Student: Which surface of the target does this minibinder cover?

Tutor: The target is a YCII-related domain-containing protein from unclassified Candidatus Bathyarchaeota. The binder pairs with one of its strands and covers the neighbouring helices. All structures and binding outcomes here are predictions, with no measurements behind them.

Student: The target sequence is: MGFTHYLIFGDAKKALTMEESKKAWAEYSKALVKNNLKLMGPWGPFGEKEGVAFMLEGTIKNFESYINSEAWQKCPIINTRTISLWKMPFS

The starting binder, our first working design, is: LSFDFEEAEAVFHFTRADGSSYMVGIKDDFAYVKFRGRWKRYRFLPSEVLDENGRPDIDKVHAFVERKLAQ

In silico complex, binder last:
């Protein structure tokens, strides 16, 4: 089974200006590319308990490698929970 | 003990308040948890982890694994 997307929910680490947020997410996106992951989002407000959602595209091996890398340290949100998604066979 | 997340029926990743994180793979009636480079395997009862349709529920999985890690 091939997981391809990771839907991630969490909260902002701290209050940031719009410019600070743009910079933080851009730096994170660059680090993700080095780990073979593509960033989608971020989005909010959200109907869940968390205030931020985003998605990563890549293999489960890319994701596991990423959470053990310096790119993980650049993630702009905390208290994250992640659902892995696989492509349903009819699609 | 090891597990291949590509064999899991569902995979989740959770961060904890101290900044640490772990991955959970669900397969059959086991939750395989990789935390700080080590594997743990926990057998679960369906009501502890699954929703009414028999699919892993992220909130139930989270609560279940946190209870096991606290032991």
């Amino acid at each position: 089974m091939g997981f391809t997307h990771y839907l991630i929910f969490g909260d902002a680490k701290k209050a940031l200006t719009m410019e600070e947020s743009k910079k933080a997410w851009a730096e994170y996106s660059k680090a993700l590319v080095k780990n073979n992951l593509k960033l989608m989002g971020p989005w909010g407000p959200f109907g869940e308990k968390e205030g931020v959602a985003f998605m990563l595209e890549g293999t489960i091996k890319n994701f596991e490698s990423y959470i053990n890398s310096e790119a993980w340290q650049k993630c702009p949100i905390i208290n994250t929970r992640t659902i892995s998604l696989w492509k349903m066979p009819f699609s | 003990l090891s597990f291949d997340f590509e064999e899991a029926e569902a995979v989740f990743h959770f961060t904890r308040a101290d900044g640490s994180s772990y991955m959970v793979g669900i397969k059959d009636d086991f939750a395989y948890v990789k935390f700080r480079g080590r594997w743990k395997r926990y057998r679960f009862l369906p009501s502890e982890v699954l929703d009414e349709n028999g699919r892993p529920d992220i909130d139930k999985v989270h609560a279940f694994v946190e209870r096991k890690l606290a032991q």

Binder Glu6 rests on the target's Ile60, and binder Ser21 on its Trp72. Does Glu6Asp + Ser21Val improve affinity?

Tutor: No, predicted affinity is far poorer, with no reliable pose. Aspartate shortens the reach and valine replaces a hydroxyl with bulk, but either could be responsible.

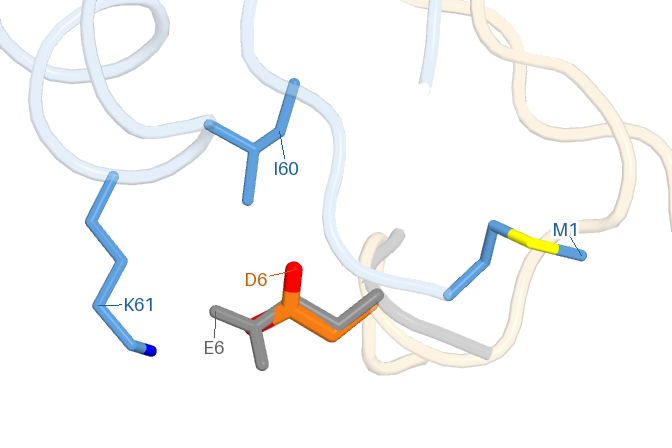
Glu6Asp near the target's Ile60 and Lys61, with the old side chain gray, the new one orange and target residues blue. Only one of the repeated predictions is pictured each time, with dashes for its possible hydrogen bonds; the text counts only contacts that most of the models share.

Student: Ala10 grazes the target's Phe3, while Ile58 packs against its Arg81 and Ile83. Is binding gained or reduced with Ala10Lys + Ile58Val?

Tutor: Greatly reduced in the prediction, and the placement is uncertain. Valine may underfill the space, or lysine may intrude.

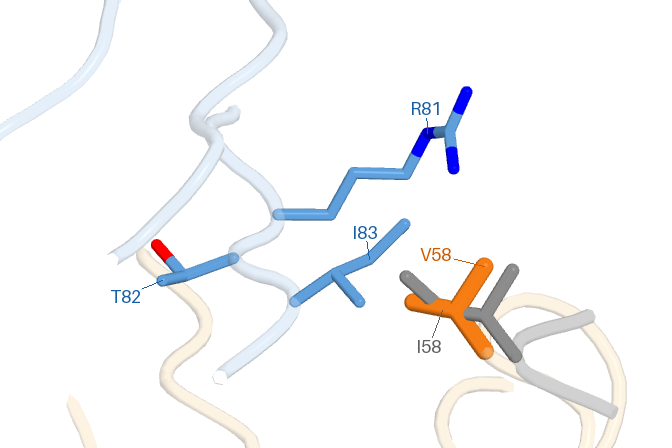
Ile58Val beside the target's Arg81, Thr82 and Ile83.

Student: Met23 lies against the target's Ile60, Phe63, Glu64 and Ile67. How does Glu6Asn + Met23Glu rank?

Tutor: Far below the working design, with no dependable predicted pose. A charge in that greasy patch, beside another glutamate, is plausibly costly, though position 6 changes too.

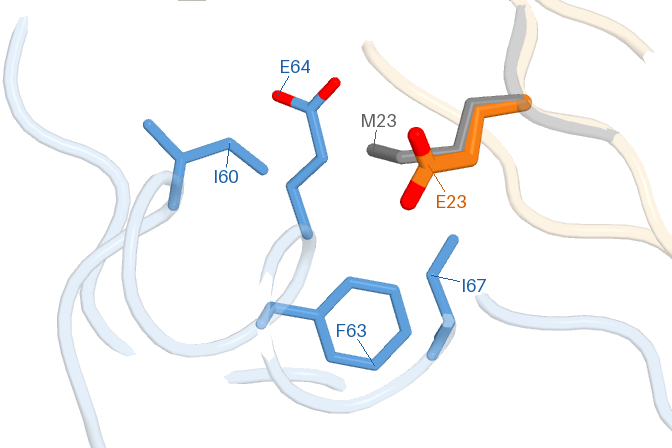
Met23Glu, laid onto the earlier design's pose, with the target's Ile60, Phe63, Glu64 and Ile67.

Student: Phe14 leans on the target's Arg81. Does Phe14Gln give better affinity?

Tutor: No, computed affinity is poorer and the pose unsettled. An aromatic ring offers arginine a broad, flat face, which glutamine presumably cannot replace.

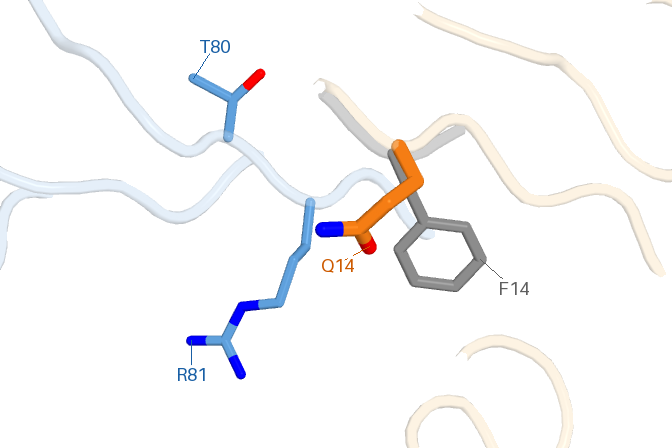
Phe14Gln next to the target's Thr80 and Arg81.

Student: Phe5 touches the target's Glu64, and Asp59 forms a salt bridge with its Arg81. What happens to binding with Phe5Trp + Asp59Asn?

Tutor: Predicted binding is gained, and this becomes the working design. Trp5 packs against target Ile60 and Glu64 and hydrogen-bonds to the latter, while Asn59 hydrogen-bonds to Arg81. Tryptophan's larger ring and NH group may help, but this pair alone cannot settle the credit.

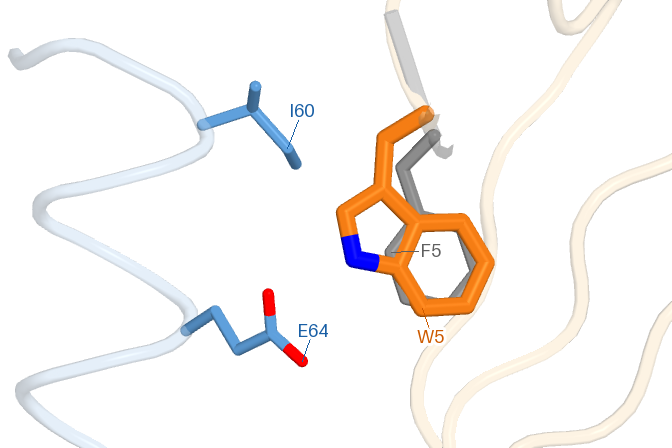
Phe5Trp with the target's Ile60 and Glu64.

Student: Val11 touches the target's Phe3 and pairs backbones with its Ser84; Glu6 still meets its Ile60. Where does Glu6Asn + Val11Thr rank?

Tutor: Below the working design, as modelled. Thr11 keeps the packing and pairing, but Asn6 only skims its neighbours. Lost packing at 6 or added polarity at 11 could explain it.

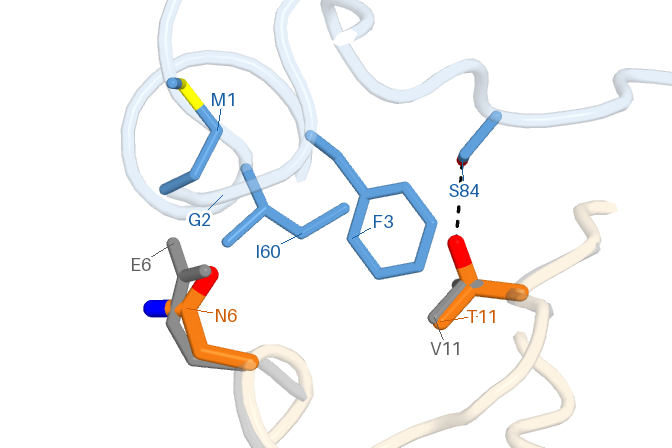
Val11Thr and Glu6Asn near the target's Phe3, Ile60 and Ser84.

Student: His13 contacts the target's Phe63 and Ile67 and pairs backbones with its Thr82. Does His13Leu raise affinity?

Tutor: No, expected affinity is far poorer, and no convincing pose emerges. Despite the hydrophobic neighbours, this site seems to prefer histidine's flat, polar ring.

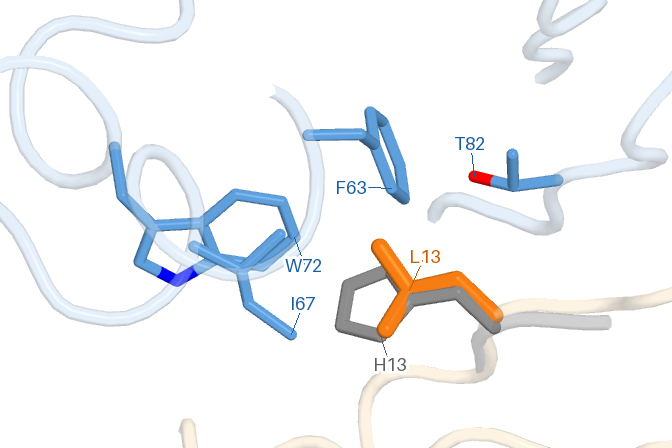
His13Leu among the target's Phe63, Ile67, Trp72 and Thr82.

Student: Ile58 sits against the target's Ile83. Is binding gained or reduced with Ile58Phe?

Tutor: Sharply reduced in the model, without a trustworthy pose. The ring probably fits badly in a space that suits isoleucine.

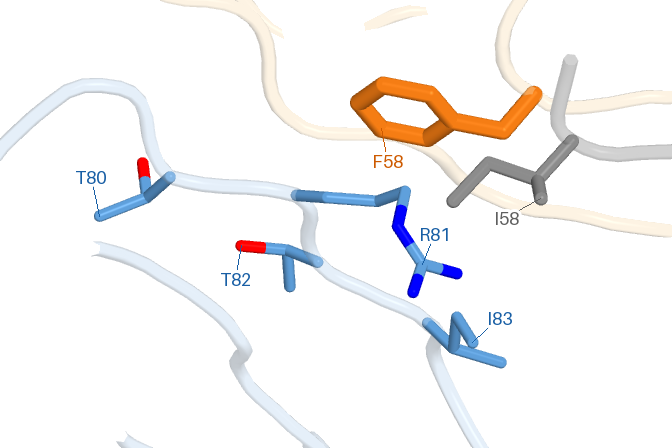
Ile58Phe beside the target's Arg81 and Ile83.

Student: With Glu6 on the target's Ile60 and Phe14 on its Arg81, how does Glu6Gln + Phe14Leu rank?

Tutor: Below the working design in the prediction. Gln6 hardly reaches Ile60, while Leu14 still meets Arg81. Losing the ring may matter, but the swaps are not separated.

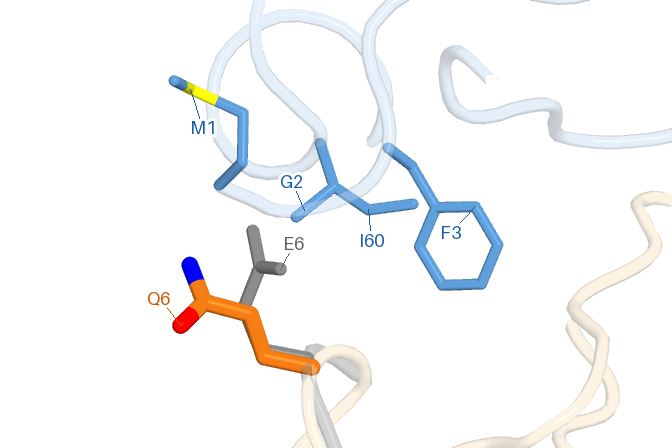
Glu6Gln near the target's Phe3 and Ile60.

Student: His62 has no lasting contact with the target. Does His62Gln give better affinity?

Tutor: Yes, predicted affinity is better, so Gln62 joins the working design. It hydrogen-bonds to target Arg81, probably because its flexible amide can reach the arginine. Meanwhile, binder Val11 takes over from Glu6 against target Ile60.

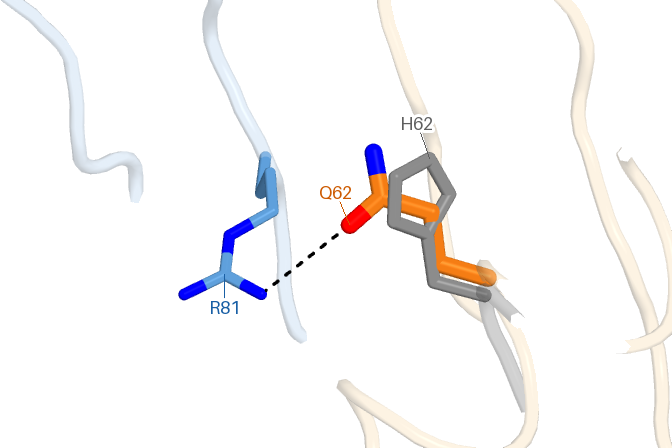
His62Gln with the target's Arg81.

Student: Thr15 packs and pairs backbones with the target's Thr80, and Glu6 now just brushes the target. Is binding gained or reduced with Glu6Asp + Thr15Ile?

Tutor: Heavily reduced, by prediction, with no clear pose. Isoleucine adds bulk and removes a hydroxyl beside a polar loop, although Asp6 may share the blame.

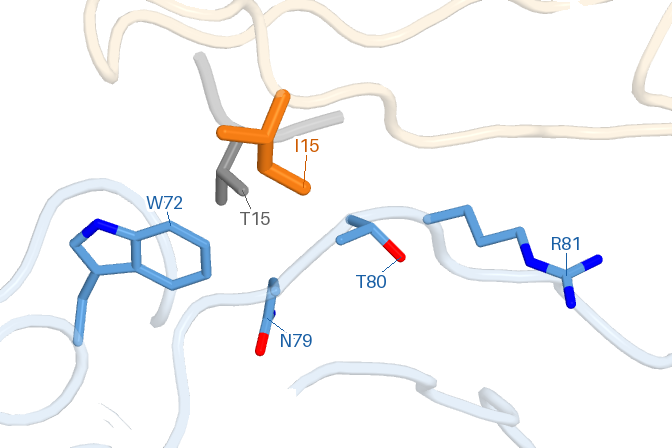
Thr15Ile near the target's Trp72, Asn79 and Thr80.

Student: Phe12 covers the target's Ile83, and Lys34 forms a salt bridge with its Glu64. Where does Phe12Val + Lys34Gln rank?

Tutor: Far below the working design, as computed. Val12 scarcely reaches Ile83, and Gln34 makes a neutral hydrogen bond to Glu64. Binder Val11 and Met23 also leave target Ile60, and Gln62 loses its hydrogen bond, suggesting a wider loosening.

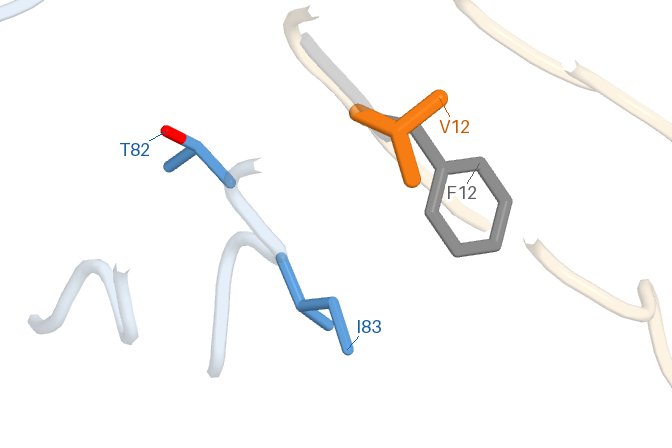
Phe12Val beside the target's Thr82 and Ile83.

Student: Asn59 hydrogen-bonds to the target's Arg81. Does reverting with Asn59Asp improve affinity?

Tutor: No, predicted affinity is about equal, so the working design stays. The salt bridge returns, perhaps offset by the cost of pulling water off the charges. This points to Trp5 as the source of the earlier gain.

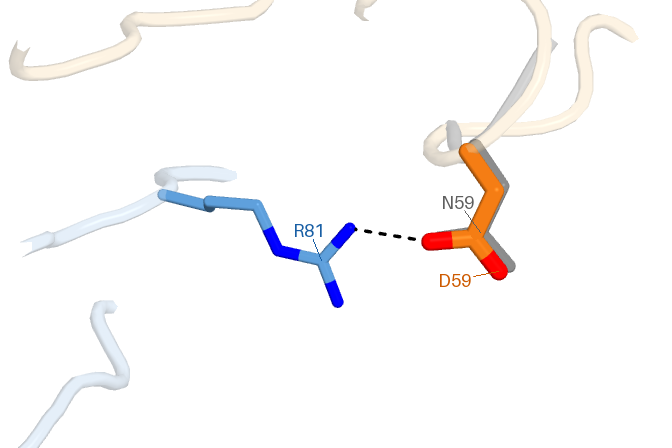
Asn59Asp with the target's Arg81.

Student: From those same contacts, Thr15 with target Thr80 and Asn59 with target Arg81, what does Thr15Ser + Asn59Asp do to binding?

Tutor: Modelled binding is gained, and both swaps enter the working design. Ser15 packs against target Trp72 and adds hydrogen bonds to Thr80. The backbones of binder Ala17 and Gly19 bond to target Asn79 and Trp72, respectively, and Glu6 replaces Val11 against Ile60. Since Asp59 alone changes little, serine likely deserves the credit, its small size letting the turn settle closer.

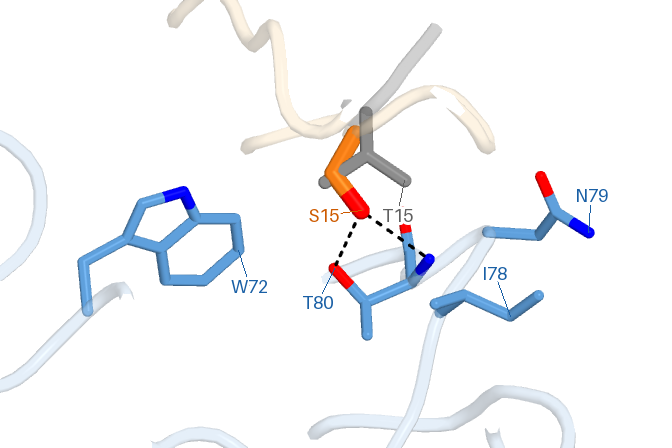
Thr15Ser near the target's Trp72, Asn79 and Thr80.

Student: Phe14 and Gln62 both now pack against the target's Arg81. How does Phe14Leu + Gln62Glu rank?

Tutor: Below the working design, the prediction says. Leu14 keeps contact and Glu62 forms a salt bridge with Arg81, but binder Ala17 and Gly19 lose their hydrogen bonds. Every variant lacking the Phe14 ring has fallen, making it a plausible cause.

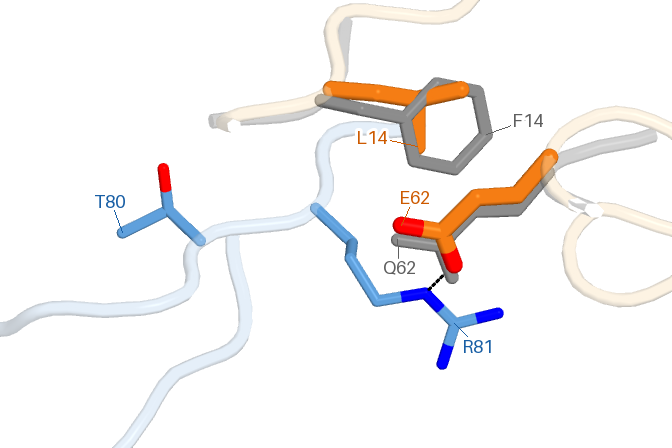
Phe14Leu and Gln62Glu by the target's Thr80 and Arg81.

Student: Glu9 makes no steady target contact, while Ile58 touches the target's Arg81 and Ile83. Does Glu9Arg + Ile58Thr give better affinity?

Tutor: No, computed affinity is poorer. Arg9 finds no steady partner, and Thr58 keeps Arg81 but loses Ile83. That missing hydrophobic contact is the likelier explanation, though the charge reversal could contribute.

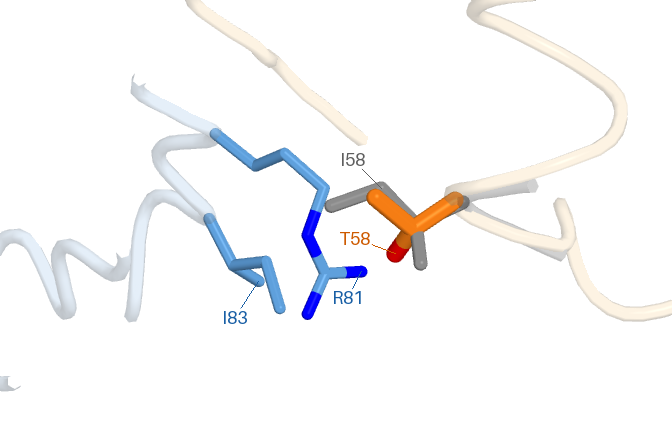
Ile58Thr beside the target's Arg81 and Ile83.

Student: Phe12 still covers the target's Ile83, and Lys34 pairs with its Glu64. Is binding gained or reduced with Phe12Gln + Lys34Asn?

Tutor: Predicted binding is greatly reduced. Gln12 merely grazes target Thr82, and Asn34 has no stable contact. Hydrophobic cover and a salt bridge vanish together, so their shares are unknown.

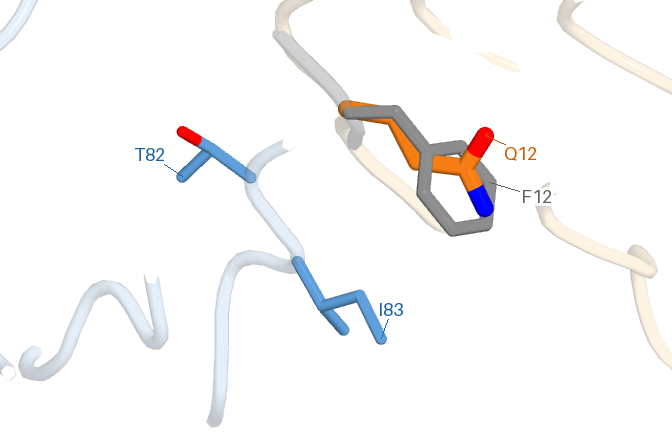
Phe12Gln near the target's Thr82 and Ile83.

Student: His13 nestles among the target's Phe63, Ile67, Trp72 and Thr82, and Ala17's backbone bonds to its Asn79. Where does His13Met + Ala17Val rank?

Tutor: Far below the working design in the model. Met13 keeps the backbone pairing and most neighbours but stops packing on Thr82, while Val17 loses the Asn79 bond. This fits a preference for histidine, though valine may also disturb the turn.

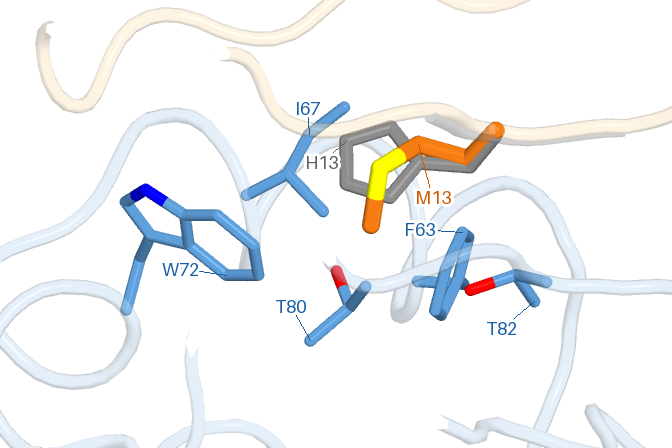
His13Met among the target's Phe63, Ile67, Trp72 and Thr82.

Student: Which design comes out best overall?

Tutor: The one carrying Phe5Trp + Thr15Ser + His62Gln, with Asp59 restored. It is predicted to bind far better than the start, with a confidently modelled interface.

Its sequence is: LSFDWEEAEAVFHFSRADGSSYMVGIKDDFAYVKFRGRWKRYRFLPSEVLDENGRPDIDKVQAFVERKLAQ

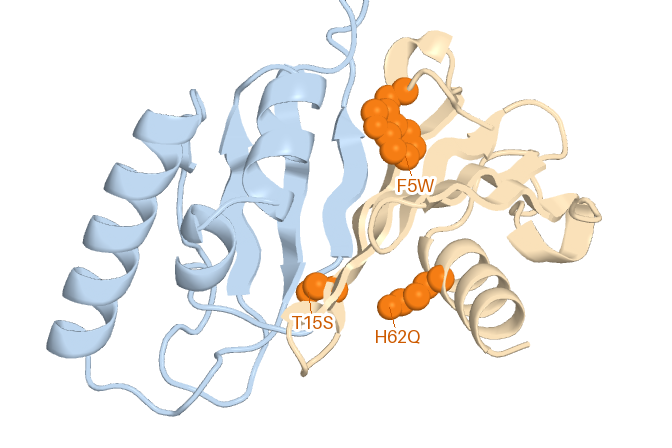
The final complex, with the target pale blue, the binder pale orange and side chains that differ from the start as orange spheres.

Student: So what does this target want from a binder?

Tutor: The predictions favor a strand whose positions 11, 13 and 15 pair backbones with the target's Ser84, Thr82 and Thr80. Position 13 suits histidine, and 15 a small hydroxyl side chain.

Over the target's Ile60 and Glu64, they favor tryptophan at 5, with hydrophobic Met23 and positive Lys34 retained. Around its Arg81 and Ile83, they favor aromatic rings at 12 and 14, isoleucine at 58 and glutamine at 62, while 59 accepts aspartate or asparagine. The cases for positions 12, 23 and 34 rest on paired swaps, as does keeping Glu6 and Val11.

They argue against replacing the rings at 12 to 14, resizing Ile58, adding bulk at 15 or putting charge into the hydrophobic patch. An extra salt bridge to Arg81 is no guarantee of better predicted binding.